Researcher: A tyrosine, able both to pack and to hydrogen-bond, stands out on the largely helical site of our target, a bacterial PIN domain-containing protein.

The target sequence is MLRVVIDTNIWIRILLKGRVTLPILAAFNEDKFQLVMSQPLMEELHLVWNRPRLRERIDSSQAIRLEQQLQYRALWVELKTVPPNCRDPKDLPVLATAIDGKAEIIVSGDDDLRADDDLRAVMASYGIQLLGVHSFLKYLDEGDG

The starting 72-residue minibinder, our first reference, is MPSPTREEVKKMSIAELKAAINASLVEYNEALQAAKEKADPKGKPSKGSEEEMAEIRARLRFLRDRLAELRQ

The two are predicted to dock like this:
């Protein structure tokens, strides 16, 4: 099954019912890919969705239900790898999770992460592609299986 | 309220493991909210709150590892 890491901000957009990102939740619920997760990524998600402005906009029962599914269904990895350098240190756990979980795709909404040609080349050497949301959904639609 | 012991977890069914995970997540989110309310205005959580959350995270790890074993 295709192993995927999903950047924290995409989960936040899903919880805010973003039209562009909701199809990722549908694909997850339909077992179209194997989510890879780590405790540092989950902690980042907890910190972000509990920011005051986001907390007011996110239904807490929906957030708890999402986390239950992540806990039940994700492949949880212990981080052991020192990831390659990137512009934003907050992306290091995403990279490490993908490497240690042997993910094939990282889904990121961050244009700077995906535009870094040196990083993309290093991640490709691990067999990992960095895709945006639209590219990922297209990949799932064409490669269903 | 005492958390389940390691031996108690090993005897849980899949349904019991899911229920324990769910209860632990509720507990974690309550602890996180309480820590945010008590934090220094500069956003530093208290040491006691971090210790409580670390204990819940360890419990969640043990519960989900056991769940994965049973689903093999």
């Amino acid at each position: 099954m295709l192993r995927v890491v999903i950047d924290t901000n995409i989960w936040i957009r899903i919880l805010l019912k973003g039209r562009v990102t909701l199809p990722i939740l549908a694909a997850f619920n339909e077992d179209k890919f194997q989510l890879v997760m780590s405790q540092p990524l989950m902690e980042e998600l907890h910190l972000v969705w509990n920011r005051p402005r986001l907390r007011e906009r996110i239904d807490s029962s929906q957030a708890i239900r999402l986390e239950q599914q992540l806990q039940y269904r994700a492949l949880w990895v212990e981080l052991k790898t020192v990831p390659p350098n990137c512009r934003d240190p907050k992306d290091l756990p995403v990279l490490a999770t993908a490497i240690d979980g042997k993910a094939e795709i990282i889904v990121s909404g961050d244009d700077d992460l995906r535009a870094d040609d040196d990083l993309r080349a290093v991640m490709a050497s691990y067999g990992i592609q960095l895709l945006g949301v639209h590219s990922f959904l297209k990949y799932l639609d064409e490669g269903d299986g | 309220m005492p958390s389940p012991t390691r031996e108690e977890v090993k005897k849980m069914s899949i349904a019991e493991l899911k229920a324990a995970i769910n209860a632990s997540l509720v507990e974690y989110n309550e602890a996180l909210q309480a820590a945010k309310e008590k934090a220094d205005p500069k956003g530093k959580p208290s040491k006691g709150s971090e210790e409580e959350m670390a204990e819940i995270r360890a419990r969640l790890r043990f519960l989900r590892d056991r769940l994965a074993e049973l689903r093999q």

What do the binder mutations I21V+L67Y do?

Modeller: Every structure and binding change here is a computational prediction, not an observation. This candidate's predicted effect is strongly negative. Binder I21 and L67, on helices 2 and 3, both rest against that tyrosine, target Y72. Shrinking one and enlarging the other may spoil the fit, though no reliable pose emerges.

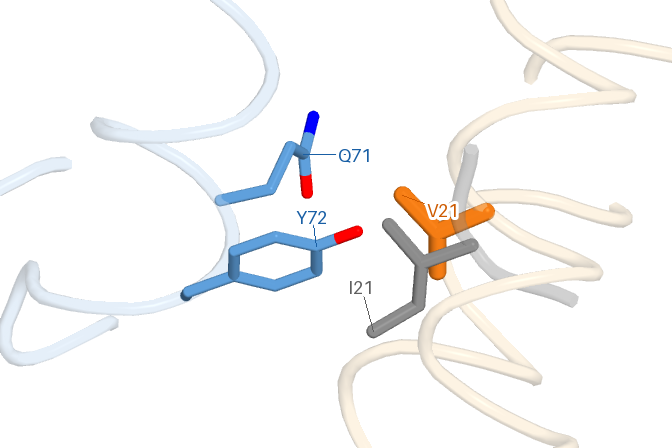
I21V near target Q71 and Y72, with the old side chain gray, the new orange and target residues blue. These views use one predicted model apiece and draw its polar contacts as dashes; a bond that most other predictions lack is treated as absent in the text.

Researcher: What about K18R+R61E?

Modeller: The predicted effect is very negative, with no dependable pose. Binder K18 lies against target Y72, and binder R61 forms a salt bridge with target E78. Glutamate there could turn attraction into repulsion.

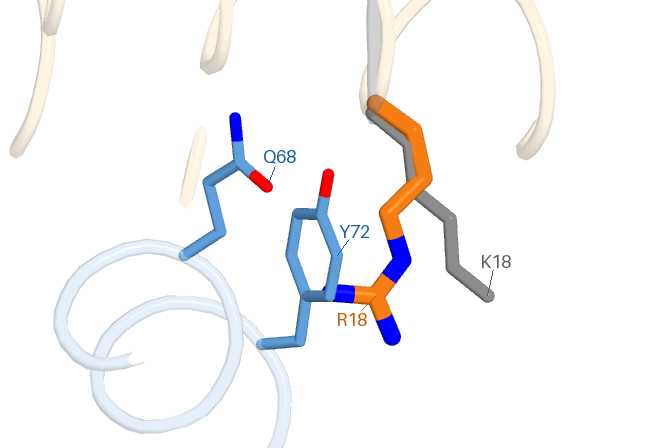
K18R, overlaid on the reference pose, near target Q68 and Y72.

Researcher: And Q33D+K36Y, on helix 2?

Modeller: Strongly negative, as predicted. Binder Q33 hydrogen-bonds to target N50, while binder K36 grazes target L47. Shorter aspartate might miss that bond, but the candidate's placement is uncertain.

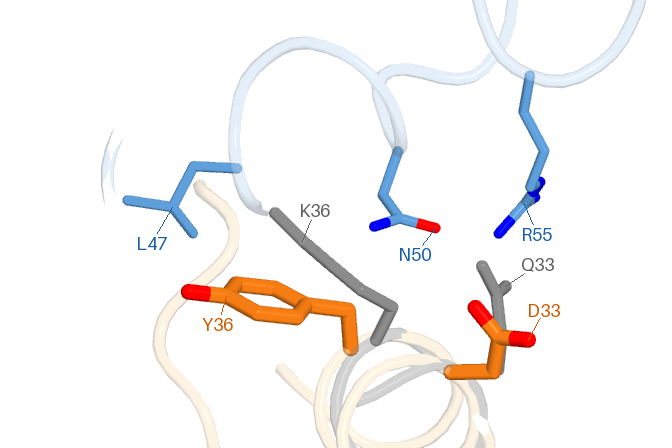
Q33D+K36Y, overlaid on the reference pose, near target L47, N50 and R55.

Researcher: How does K18Y+L32P+R64L+R71Q fare?

Modeller: It has a large negative predicted effect and no settled pose. Binder R64 and R71 hydrogen-bond to target Q71 and the Y72 backbone, respectively. Both bonds are at risk, and proline may distort helix 2 beside target H46.

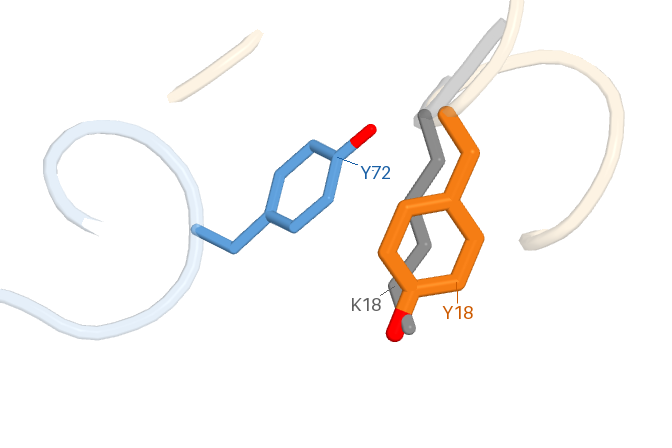
K18Y, overlaid on the reference pose, near target Y72.

Researcher: What follows from Q33F+R64G?

Modeller: A sharply negative predicted effect. Neither replacement can make the old side-chain hydrogen bonds, and glycine leaves nothing to cover target W76. That may explain why no convincing complex appears.

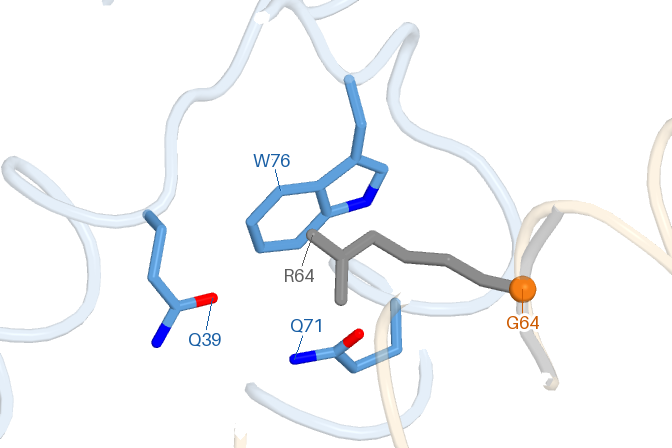
R64G, overlaid on the reference pose, near target Q39, Q71 and W76.

Researcher: And N29H+R61Q?

Modeller: The predicted effect is strongly positive, making this the reference. On helix 2, N29 only brushes target H46 and E67, whereas histidine packs against both and hydrogen-bonds to E67. On helix 3, Q61 gives up the salt bridge to target E78 and skims W76. The polar ring plausibly drives the gain, but neither mutation appears alone.

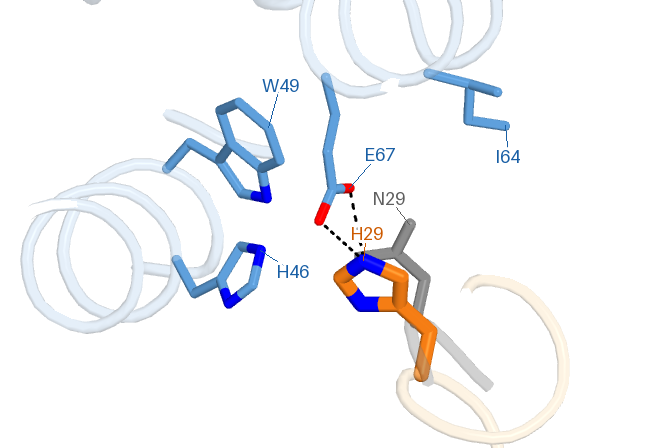
N29H among target H46, W49, I64 and E67.

Researcher: What does I21K+L32V+Q61D+R71I do?

Modeller: Its predicted effect is heavily negative, without a trustworthy pose. Of these binder residues, only I21 packs substantially, against target Q71 and Y72. Lysine's charge may be costly in that sheltered spot.

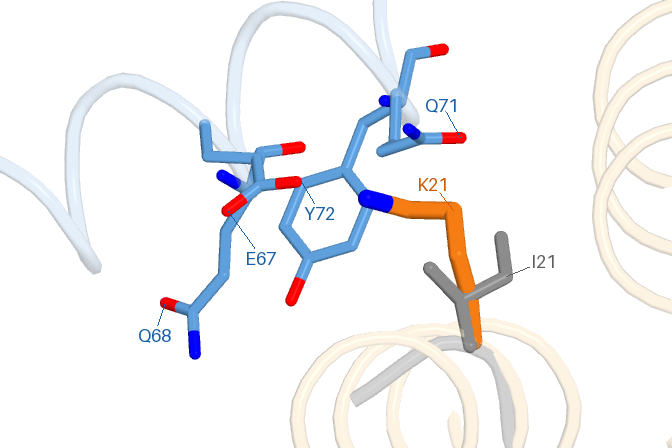
I21K, overlaid on the reference pose, near target E67, Q68, Q71 and Y72.

Researcher: How about N22Y+L25V+Y28H+H29S?

Modeller: Very negative in the prediction. Binder N22 and H29 hydrogen-bond to target Y72 and E67, binder L25 lies across target E67, Q68 and Q71, and binder Y28 meets target H46. Much of helix 2's fit is probably disturbed, although the new contacts are unresolved.

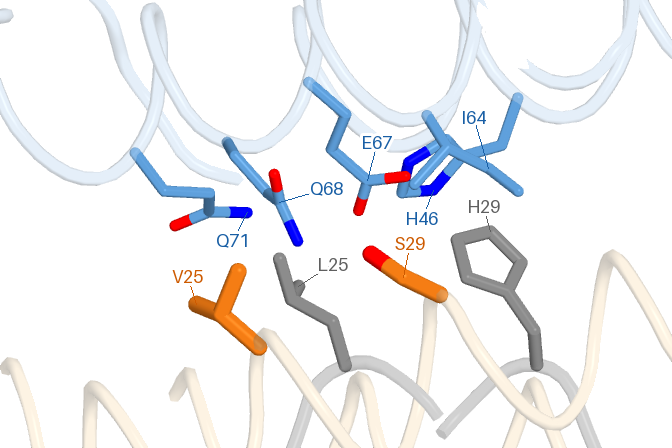
L25V+H29S among target H46, I64, E67, Q68 and Q71.

Researcher: And H29K+L32H+Q61M+R64I?

Modeller: The predicted effect is strongly negative, and the pose uncertain. The binder loses its ring between target H46 and E67, and isoleucine cannot reproduce arginine's bond to target Q71. Either could matter.

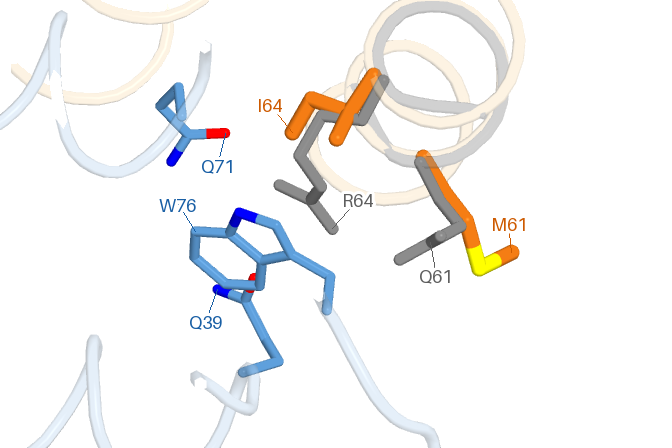
Q61M+R64I, overlaid on the reference pose, near target Q39, Q71 and W76.

Researcher: What about K18R+H29L+S46D+G48K?

Modeller: A large negative effect is predicted, with no reliable placement. Leucine cannot keep binder H29's hydrogen bond to target E67. Binder S46, in a loop, and G48, on helix 3, make no lasting target contact, though changing them could affect folding.

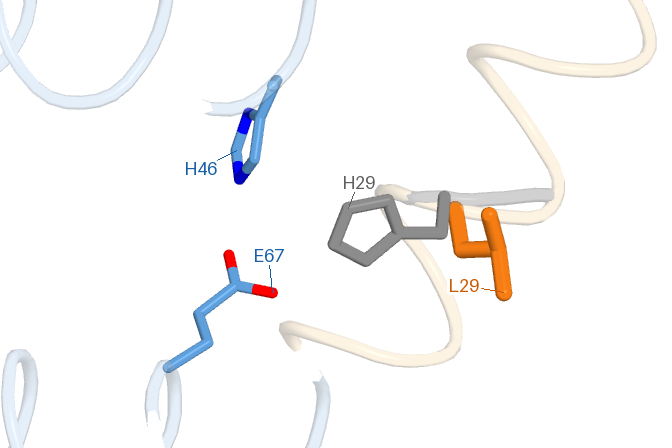
H29L, overlaid on the reference pose, near target H46 and E67.

Researcher: How does I21L+L25W+A68R+R71Q fare?

Modeller: Its predicted effect is positive, so it becomes the reference. Binder W25 trades leucine's contacts with target Q68 and Q71 for M42 and H46, still packing against E67 and now hydrogen-bonding to it. A broad ring with an NH donor seems suited to this partly polar patch. Binder R68 reaches target L75, where alanine makes no steady contact. Binder L21 keeps target Q71 but leaves Y72, which binder position 71 still only grazes.

Nearby, binder Y28 moves from target H46 to hydrogen-bond with E43, and binder L32 settles against target L47. Binder H29 loses its bond to target E67, and binder R57 its salt bridge to target E43. The gain belongs to the whole set.

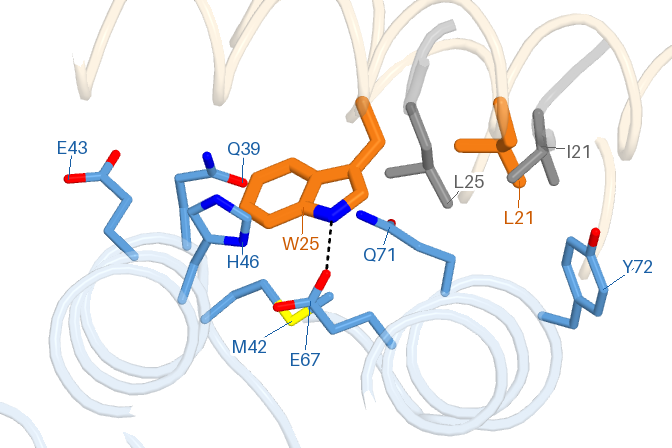
I21L+L25W among target Q39, M42, E43, H46, E67, Q71 and Y72.

Researcher: And W25L+Q33T+R64T+R68S?

Modeller: The predicted effect is steeply negative, with no clear pose. Smaller side chains probably cannot span binder W25's patch, reach target Q39, Q71 and W76 as binder R64 does, or preserve the contact with target L75.

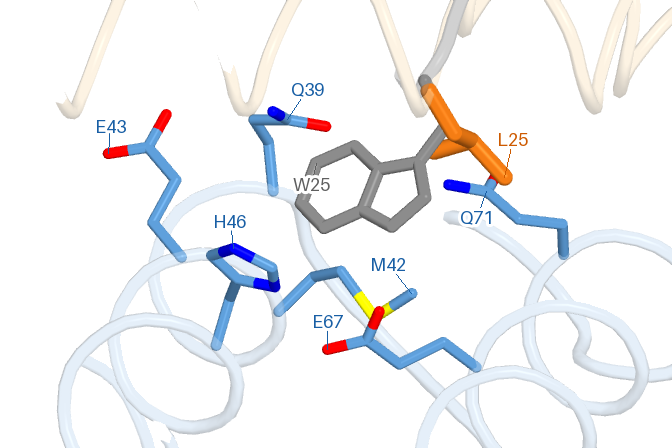
W25L, overlaid on the reference pose, near target Q39, M42, E43, H46, E67 and Q71.

Researcher: What does N22D+Q33Y+L67F+R68L do?

Modeller: Here the predicted effect is negative. Binder D22 retains the hydrogen bond to target Y72 and adds one to Q68. Binder Y33 gains packing against target H46 and L47, and binder F67 stays on target Y72. Binder L68 nearly loses target L75, but the contacts do not clearly explain the decline.

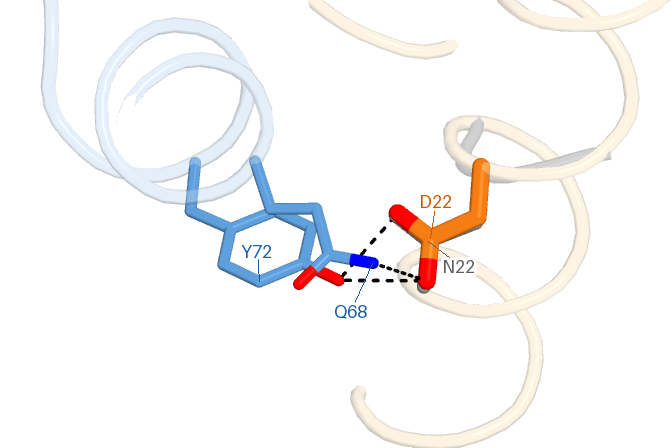
N22D beside target Q68 and Y72.

Researcher: How about Y28Q+H29K+Q33S+Q61K?

Modeller: The predicted effect comes out strongly negative. The pose shifts, and binder K29 forms a salt bridge with target E67 in place of histidine's packing and hydrogen bond with target H46. Binder positions 28, 33 and 61 disengage from target E43, L47 and E78, respectively, and binder L32 leaves target L47. One salt bridge apparently cannot compensate.

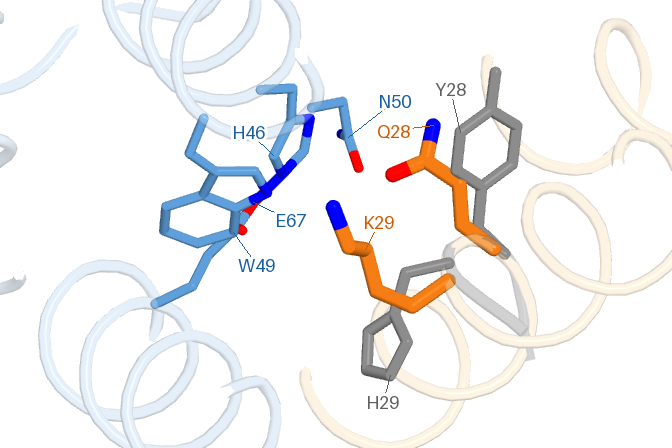
Y28Q+H29K near target H46, W49, N50 and E67, with the old binder overlaid on the new pose.

Researcher: And L60A+R64N?

Modeller: A very negative effect is predicted, without a firm pose. Binder L60 only skims target Q39 and Q71, while binder R64 hydrogen-bonds to both. Asparagine is polar but may be too short, and alanine could also contribute.

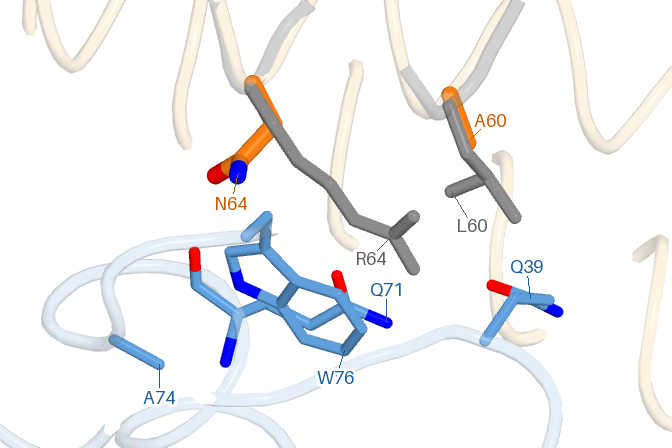
L60A+R64N, overlaid on the reference pose, near target Q39, Q71, A74 and W76.

Researcher: What about L21V+K36Y+R64L+R68E?

Modeller: Its predicted effect is strongly negative, and its placement unresolved. Leucine cannot supply binder R64's hydrogen bonds, while valine and glutamate may loosen the packing against target Q71 and L75.

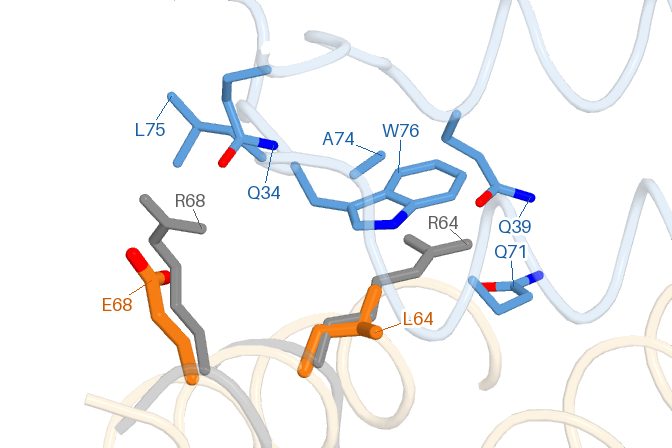
R64L+R68E, overlaid on the reference pose, near target Q34, Q39, Q71, A74, L75 and W76.

Researcher: Which design is best overall?

Modeller: The one carrying I21L+L25W+N29H+R61Q+A68R+R71Q, whose predicted effect relative to the start is strongly positive.

Its sequence is MPSPTREEVKKMSIAELKAALNASWVEYHEALQAAKEKADPKGKPSKGSEEEMAEIRARLQFLRDRLRELQQ

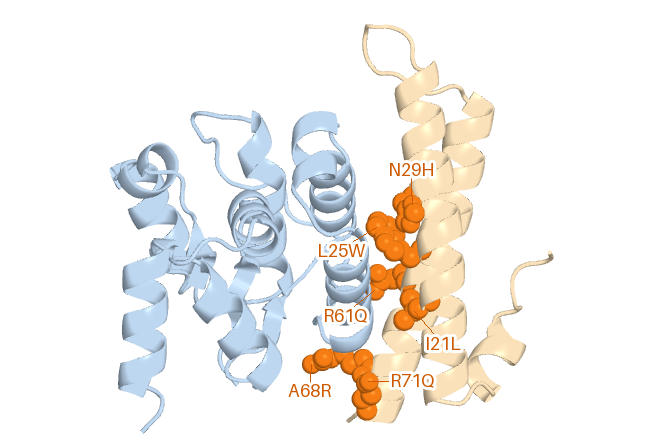
The final complex, with the target pale blue, the binder pale orange and side chains that differ from the start as orange spheres.

Researcher: What does this target want from a binder?

Modeller: On binder helix 2, the predictions favor rings that also hydrogen-bond: W25 to target E67, Y28 to target E43 and H29 to target H46. Binder leucines 21 and 32 pack at either side, while binder K18, N22 and L67 surround target Y72. On helix 3, they favor long polar side chains: R64 spanning target Q39, Q71 and W76, with binder R57, Q61 and R68 against target Q39, E78 and L75.

They disfavor candidates that replace binder R64 or H29, shrink position 25, put valine or lysine at 21, or place proline in helix 2. These mutations always come with others, so each preference remains an inference.